Nanobody designs against an AsnC family transcriptional regulator

The target was an AsnC family transcriptional regulator from Paracoccaceae.

Target sequence: MNCVFVQFRCTPGKTYEVATAIYDREIVSELFSTSGDWDLIAKIYIPSDADVGHYLSEKLFDIPDIVRTLTTMTFKAF

Starting nanobody, numbered sequentially along the chain: EVQLVESGGGLVQAGGSLRLSCAASGFSLSTSYVYWYRQAPGKEREWVAAISVGGTTYYADSVKGRFTISRDNSKNTVYLQMNSLKPEDTAVYYCNVEDLGPGGESDHYWGQGTQVTVSS

Here is the predicted structure of the unmutated complex.
């Protein structure tokens, strides 16, 4: 499993609905609302043999009201 | 100013073919993952096919061997060739684009959908 972080900007007023849909997909280990330009951040473990872009799109990005994302790959946990 | 427009839907008899188009304006599909989804009445939206930036194609099991996704960057358009159509392929088909940006950022766009109806 590889760890990635995904930040989401949602359609204004839709953050709660998007967060609920993300949580219900049962692939996030942690999900938080955030201040600033992004509305949510998720910590996600991805199968090591998966294409990260395709995996995220198949599992999450069909959720309506996700407008922009930022995917951050990680290398080492401390 | 960004638009995705699906076209090519219609009524067709079982065993027939249709080609759907997803034409983009306001950005380039050459840096995008493009997906086709469909939603039948009373059912959840389901993924159908995808094409990566590098041209790798993916298909749902229910359409493998019958549907082909392709991209024409000169026309900024993605196609879904649907052959051997069945009544269960009847749905609204949606184009969905993840436009890759620098640093791992992506913009997400949806088209309005195009109706495909397959009669027996």
């Amino acid at each position: 499993m590889n760890c990635v972080f995904v930040q989401f900007r949602c359609t204004p007023g839709k953050t709660y609905e998007v967060a609920t849909a993300i949580y219900d997909r049962e692939i996030v280990s942690e999900l938080f609302s955030t201040s600033g330009d992004w509305d949510l951040i998720a910590k996600i473990y991805i199968p090591s043999d998966a294409d990260v872009g395709h995996y995220l799109s198949e599992k999450l990005f069909d959720i309506p009201d996700i407008v922009r994302t930022l995917t951050t790959m990680t290398f080492k946990a401390f | 100013e960004v638009q995705l427009v699906e076209s090519g839907g219609g009524l067709v008899q079982a065993g027939g073919s249709l080609r759907l188009s997803c034409a983009a304006s306001g950005f380039s599909l050459s840096t995008s993952y493009v997906y086709w989804y469909r939603q039948a009445p009373g059912k959840e939206r389901e993924w159908v096919a995808a094409i990566s930036v590098g041209g790798t194609t993916y298909y749902a099991d229910s359409v493998k061997g019958r549907f082909t996704i392709s991209r024409d960057n000169s026309k900024n358009t993605v196609y879904l060739q649907m052959n051997s159509l069945k009544p269960e392929d009847t749905a609204v088909y949606y184009c969905n684009v993840e436009d890759l940006g620098p640093g791992g950022e992506s913009d997400h766009y949806w088209g309005q959908g195009t109706q495909v109806t397959v009669s027996s």

All structures and binding effects described here were computed predictions, and none was measured.

Design 1. E98Q/D107E yielded a binder predicted to grip the target about as firmly as its parent, the starting nanobody. Both swaps lay in CDR3. Q98 kept the glutamate's hydrogen bond to target S57 and its packing against target F61, so neither contact seemed to need a charge. The longer E107 preserved the salt bridge to target R68 and also leaned against that residue, with no evident net benefit. Neither swap was carried forward.

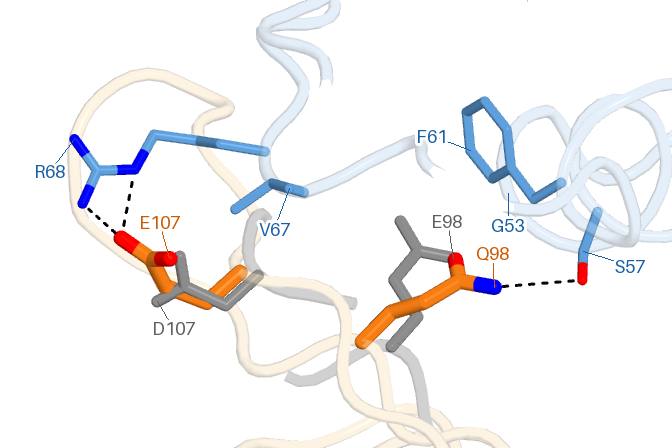
E98Q/D107E near target S57, F61 and R68, with old side chains in gray, new ones in orange and target residues in blue. In every panel, a dashed line is a polar contact in that particular model; the description keeps to bonds found in a majority of the models.

Design 2. With the parent as the baseline, G104Q/E105L lowered predicted affinity. In the parent's CDR3, G104 made a backbone hydrogen bond with T71 on a target strand, while E105 formed a salt bridge with target R68 and rested on target L70. The variant could not be placed reliably, leaving it unclear whether the added side chain at 104 or the lost charge at 105 mattered more. The parent was retained.

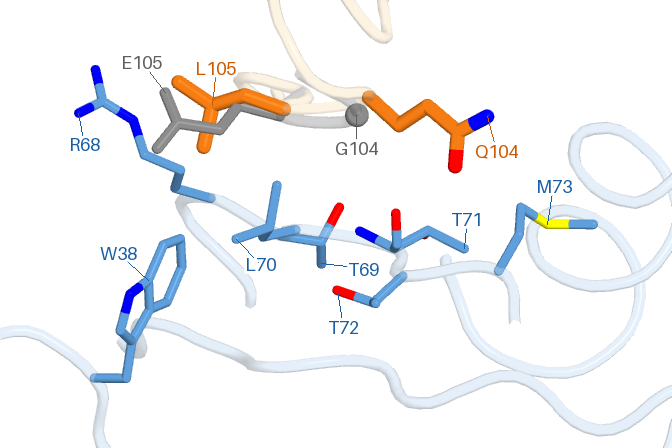
G104Q/E105L beside target W38, R68, L70 and T71.

Design 3. Following D107L, the complex showed impaired binding in the prediction. Leucine still lay against target R68, but could not form the aspartate's salt bridge. Because this swap came alone, it suggested that charge pairing at this CDR3 position was worth more than nonpolar contact with the arginine, consistent with the tolerance of glutamate in design 1. The binder kept D107.

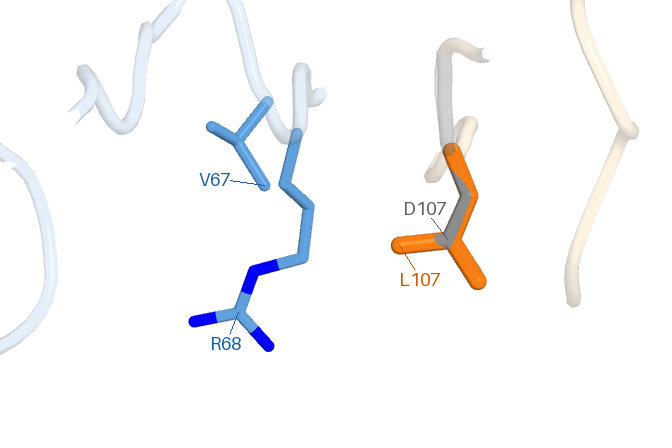
D107L beside target V67 and R68.

Design 4. By the model's reckoning, N96Y/S106P was a far weaker binder than the parent. In CDR3, N96 had only grazed target F61, whereas S106 had paired its backbone with that of target T69. No dependable arrangement emerged for the variant. Proline lacks an amide hydrogen and may have disrupted the strand pairing, although crowding by the tyrosine could also have contributed. Both swaps were dropped.

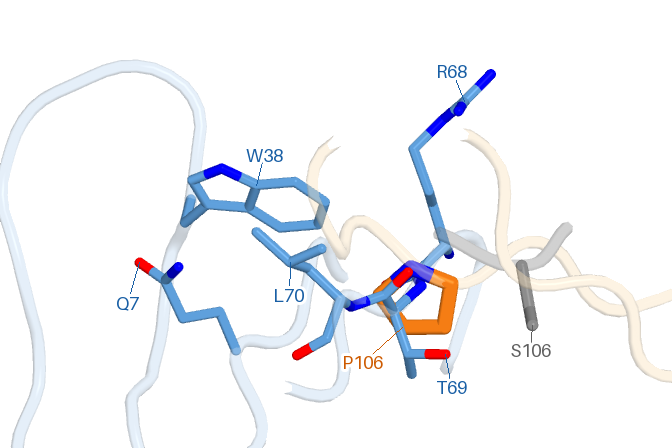
S106P near target R68, T69 and L70, with the variant laid onto the parent's pose.

Design 5. Y33D/E98Q produced a binder expected to hold the target far more firmly than the parent did. Y33, in CDR1, had brushed target D51 and H54, while D33 made no lasting contact. Q98 met target S57 and F61 just as the glutamate had, so these contacts did not explain the gain. The neutral result of design 1, which also contained E98Q, pointed toward Y33D or the combination, but neither swap was tested alone. This design became the parent.

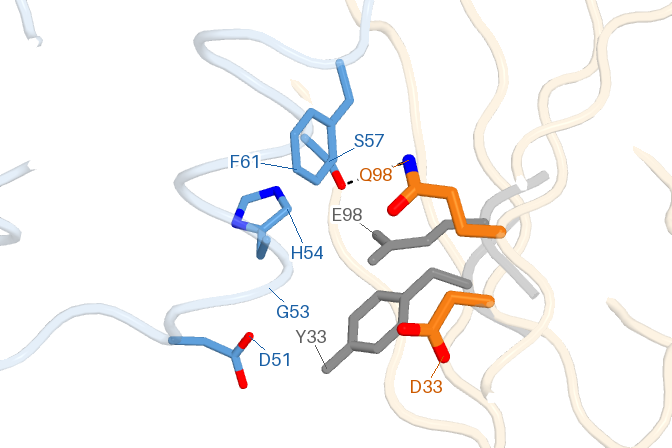
Y33D/E98Q with target D51, H54, S57 and F61.

Design 6. Against the new parent, E105P/D107S sharply lowered computed affinity. In this parent, E105 lay on target L70 without its earlier salt bridge, while D107 still paired with target R68. The variant's position on the target was uncertain. Serine removed a charge that design 3 had suggested was useful, and proline may also have distorted the stretch of CDR3 running along the target strand. The pair was discarded.

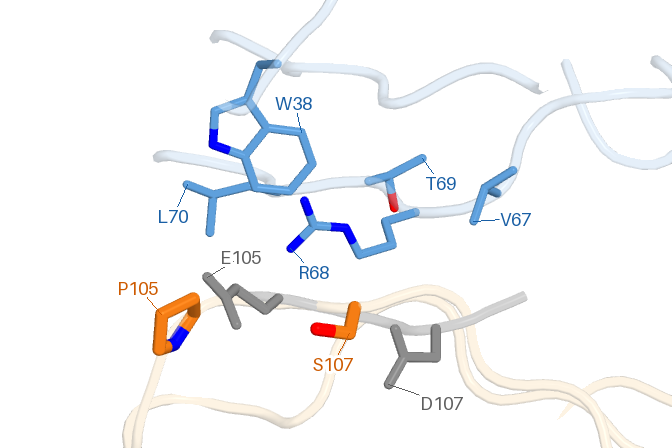
E105P/D107S beside target R68, T69 and L70.

Design 7. After E105H/H108I, modelled binding was severely impaired. Binder H108 had nestled among target F61, I66, V67, R68 and T69, making a backbone hydrogen bond with V67 and a further hydrogen bond to T69. Branched, nonpolar isoleucine offered neither a flat ring nor side-chain hydrogen bonding. That was a plausible cause, but the variant had no trustworthy placement, and the other swap altered the residue facing target L70. The parent stood.

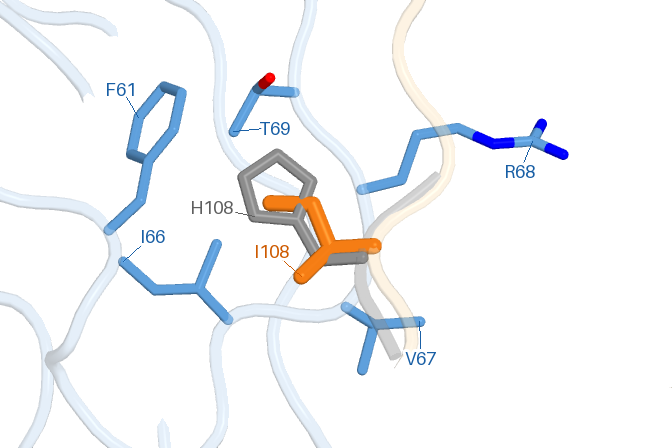
H108I among target F61, I66, V67, R68 and T69.

Design 8. The model judged G103I/H108Y a much weaker binder than the parent. G103, in CDR3, had made only glancing contact with target L70 and T71. Tyrosine kept a ring at binder position 108 but may have been too long for the histidine's niche between target F61 and T69, while isoleucine may have restricted the loop. The new contacts could not be established, and neither swap was kept.

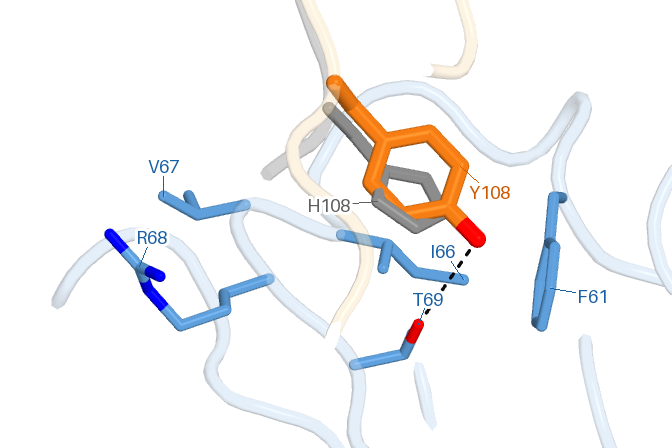
H108Y with target F61, I66, V67 and T69.

Design 9. G104L/H108E gave a binder predicted to grip far less firmly than the parent. The swaps altered both ends of the paired CDR3 segment, where G104 had bonded to the backbone of target T71 and H108 to that of target V67. No reliable binding geometry was found. A carboxylate would probably be poorly accommodated beside nonpolar target F61 and I66, but losing the glycine could have been just as costly. Both swaps were set aside.

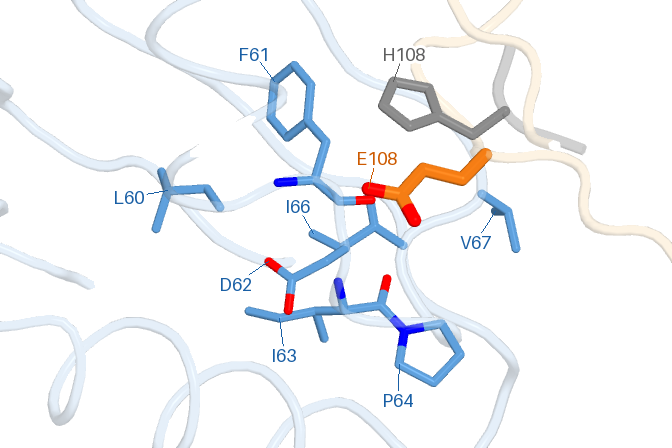
H108E near target F61, D62, I66 and V67, with the variant superimposed on the parent's pose.

Design 10. Relative to the parent, Q98E/D99Y greatly reduced predicted affinity. The restored E98 still hydrogen-bonded to target S57 and lay against target F61, and its CDR3 neighbour at 99 had no persistent target contact as either aspartate or tyrosine. The contacts therefore offered no explanation. A change in the loop's shape or charge balance was possible. The binder kept Q98 and D99.

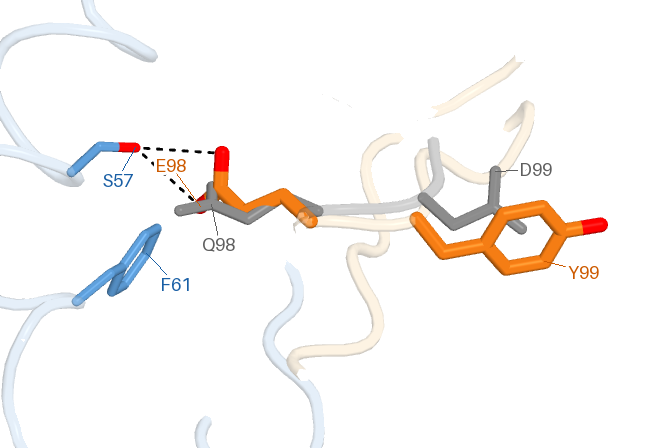
Q98E/D99Y with target S57 and F61.

Design 11. Following E105I/H108F, the complex showed much poorer computed binding. I105 reached target R68 as well as L70. F108 retained the backbone bond to target V67 and most of the histidine's packing, but lost the contact with target R68 and the hydrogen bond to target T69. This suggested that the site needed a ring with a polar atom, although the paired swap prevented a firm assignment. The parent was unchanged.

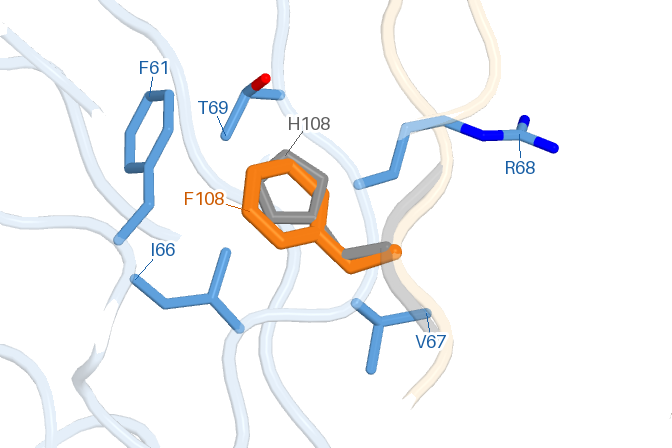
H108F among target F61, I66, V67, R68 and T69.

Design 12. As modelled, Q98P/D107Q was a far weaker binder than the parent. Proline removed the side chain that had hydrogen-bonded to S57 on the target helix and touched target F61, and glutamine removed the charge facing target R68. Either loss could have mattered, as could proline's constraint on the backbone, but the predicted complex was too uncertain to distinguish them. Neither swap went forward.

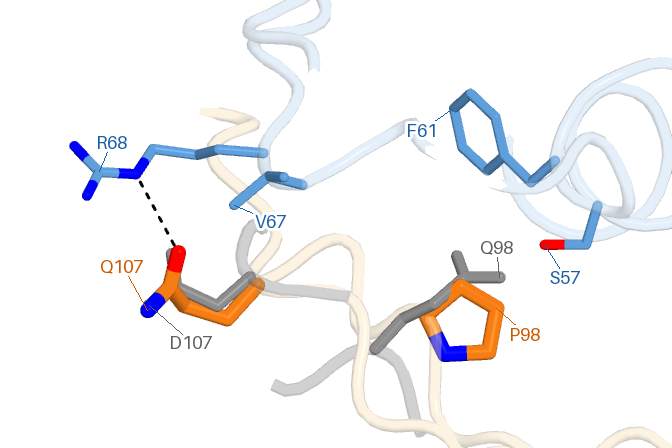
Q98P/D107Q near target S57, F61 and R68.

Design 13. Y58W/G104L yielded a binder expected to hold the target much less firmly than the parent did. In CDR2, W58 kept the tyrosine's contact with target H54 and added one with target D51. L104 preserved the backbone bond to target T71, so no lost contact accounted for the decline. Leucine may have strained a loop conformation suited to glycine, though a penalty from tryptophan could not be excluded. Both swaps were dropped.

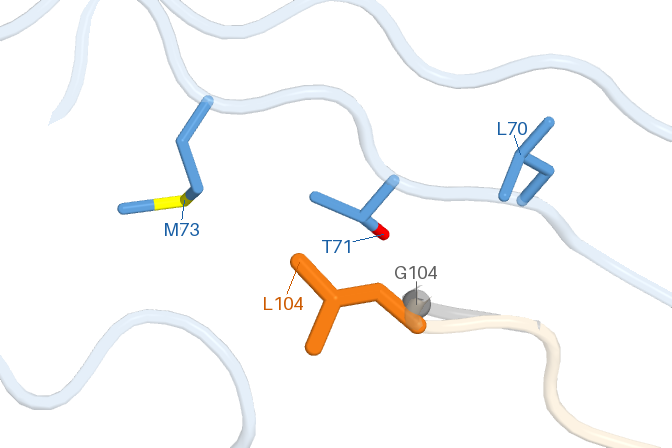
G104L beside target L70, T71 and M73.

Design 14. With the parent as the baseline, G103F/G104R lowered modelled affinity steeply. F103 only skimmed target L70, and R104 lost the backbone bond to target T71, leaving faint contact with L70 and T71. Binder E105 gained packing against target W38, evidently too little to compensate. Replacing adjacent glycines with bulky residues probably made it harder for CDR3 to turn onto the target strand. The glycines stayed.

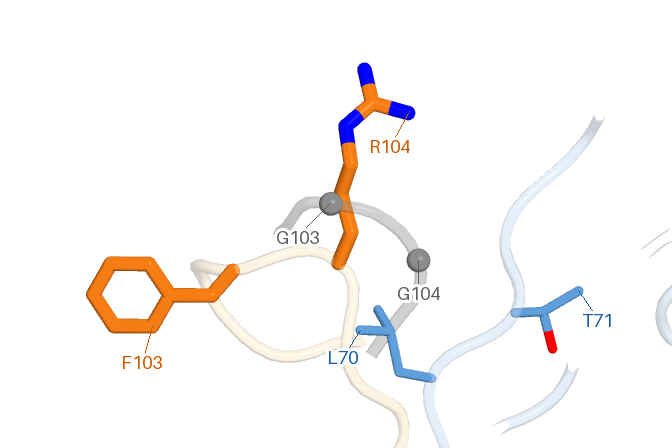
G103F/G104R beside target L70 and T71.

Design 15. After Y58R/G103N, predicted binding was heavily impaired. Arginine replaced the CDR2 ring that had rested on target H54, and asparagine replaced the flexible glycine near target L70 and T71. The variant found no well-defined position, so lost aromatic packing and an altered CDR3 turn both remained conjectures. The parent was retained.

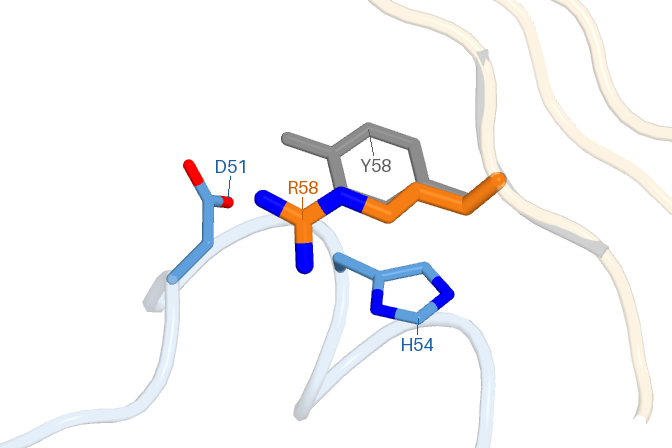
Y58R near target D51 and H54, with the variant overlaid on the parent's pose.

Design 16. By the model's reckoning, L100K/E105I was a stronger binder than the parent. CDR3 position 100 made no sustained target contact before or after. Where E105 had lain only against target L70, I105 also engaged target W38 and R68. The tryptophan ring, the leucine and the arginine's aliphatic stem plausibly suited a nonpolar partner, though a contribution from lysine was not ruled out. The result also made H108F the likelier cause of the loss in design 11, which shared E105I. This design became the parent.

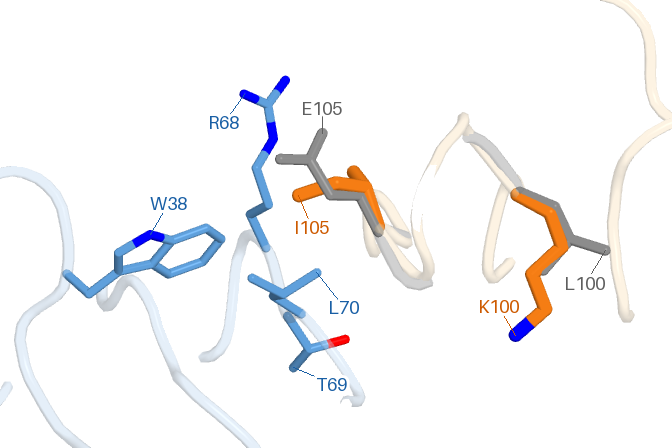
L100K/E105I with target W38, R68 and L70.

Design 17. Y35T yielded a binder predicted to grip more firmly than its parent. In CDR1, tyrosine had both pressed against target S57 and hydrogen-bonded to it. Threonine kept the hydrogen bond without the packing, while binder Q98 lost its own bond to S57. The gain belonged to this single swap despite those lost contacts, perhaps because a compact hydroxyl side chain fitted more easily against the target helix. T35 was carried forward in the new parent.

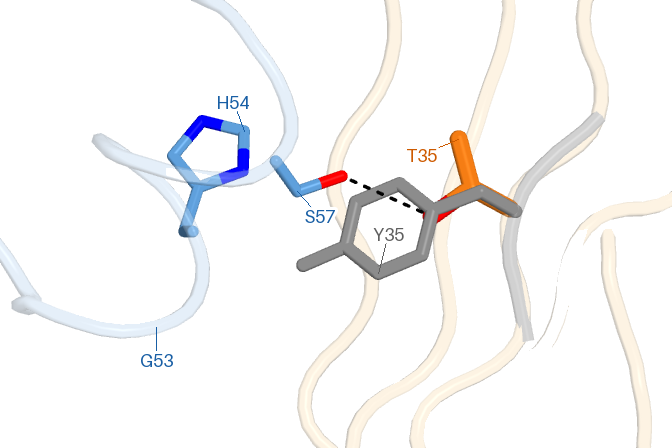
Y35T beside target G53, H54 and S57.

Design 18. Against that parent, G104I greatly lowered computed affinity. Isoleucine gained packing against target L70, but the backbone bond to target T71 disappeared, as did the hydrogen bond between binder T35 and target S57. This swap isolated the cost of replacing G104 and suggested that a branched residue there disturbed the fit well beyond its own site. It was not kept.

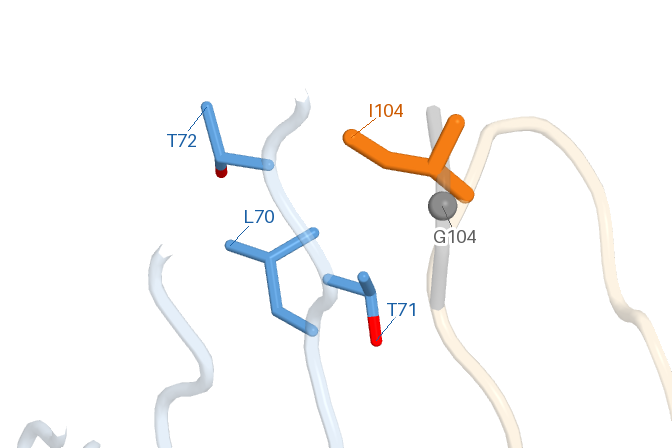
G104I beside target L70, T71 and T72.

The best design overall was design 17, which carried Y33D/Y35T/E98Q/L100K/E105I. It was predicted to bind far better than the starting nanobody, and its interface was modelled with confidence.

Final sequence: EVQLVESGGGLVQAGGSLRLSCAASGFSLSTSDVTWYRQAPGKEREWVAAISVGGTTYYADSVKGRFTISRDNSKNTVYLQMNSLKPEDTAVYYCNVQDKGPGGISDHYWGQGTQVTVSS

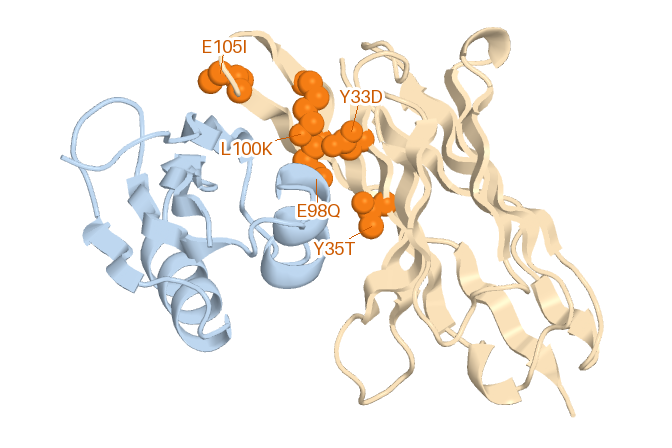
The final complex, with the target in pale blue, the binder in pale orange and the side chains that differ from the start as orange spheres.

The predictions favored a binder whose CDR3 paired with the target's strand, through backbone hydrogen bonds from G104, S106 and H108 to target T71, T69 and V67, respectively. Along that segment they favored glycine at 104, nonpolar isoleucine at 105 against target W38, R68 and L70, and an acidic residue at 107 for target R68. At 108 they favored histidine, which combined packing near target F61 and I66 with a hydrogen bond to target T69.

Around the target helix, the preferred binder offered a small hydroxyl side chain at 35 to target S57, aromatic W47 and Y58 to target H54, and Q98 to target F61. Framework Y37 and W110 lay against target D62, with Y37 also bonding to the backbone of target S57, although the framework contacts were never varied. Binder D33 and K100 arrived in favorable pairs but had no steady contact to explain their role.

The predictions argued most directly against isoleucine at binder position 104 and against trading the acid at 107 for leucine. Every design that replaced G103, G104, H108 or Y58, or introduced proline into CDR3, also fared worse, though nearly all of that evidence came from paired swaps. Added packing was favored only when the strand pairing, the glycines and the histidine's polar contact remained intact.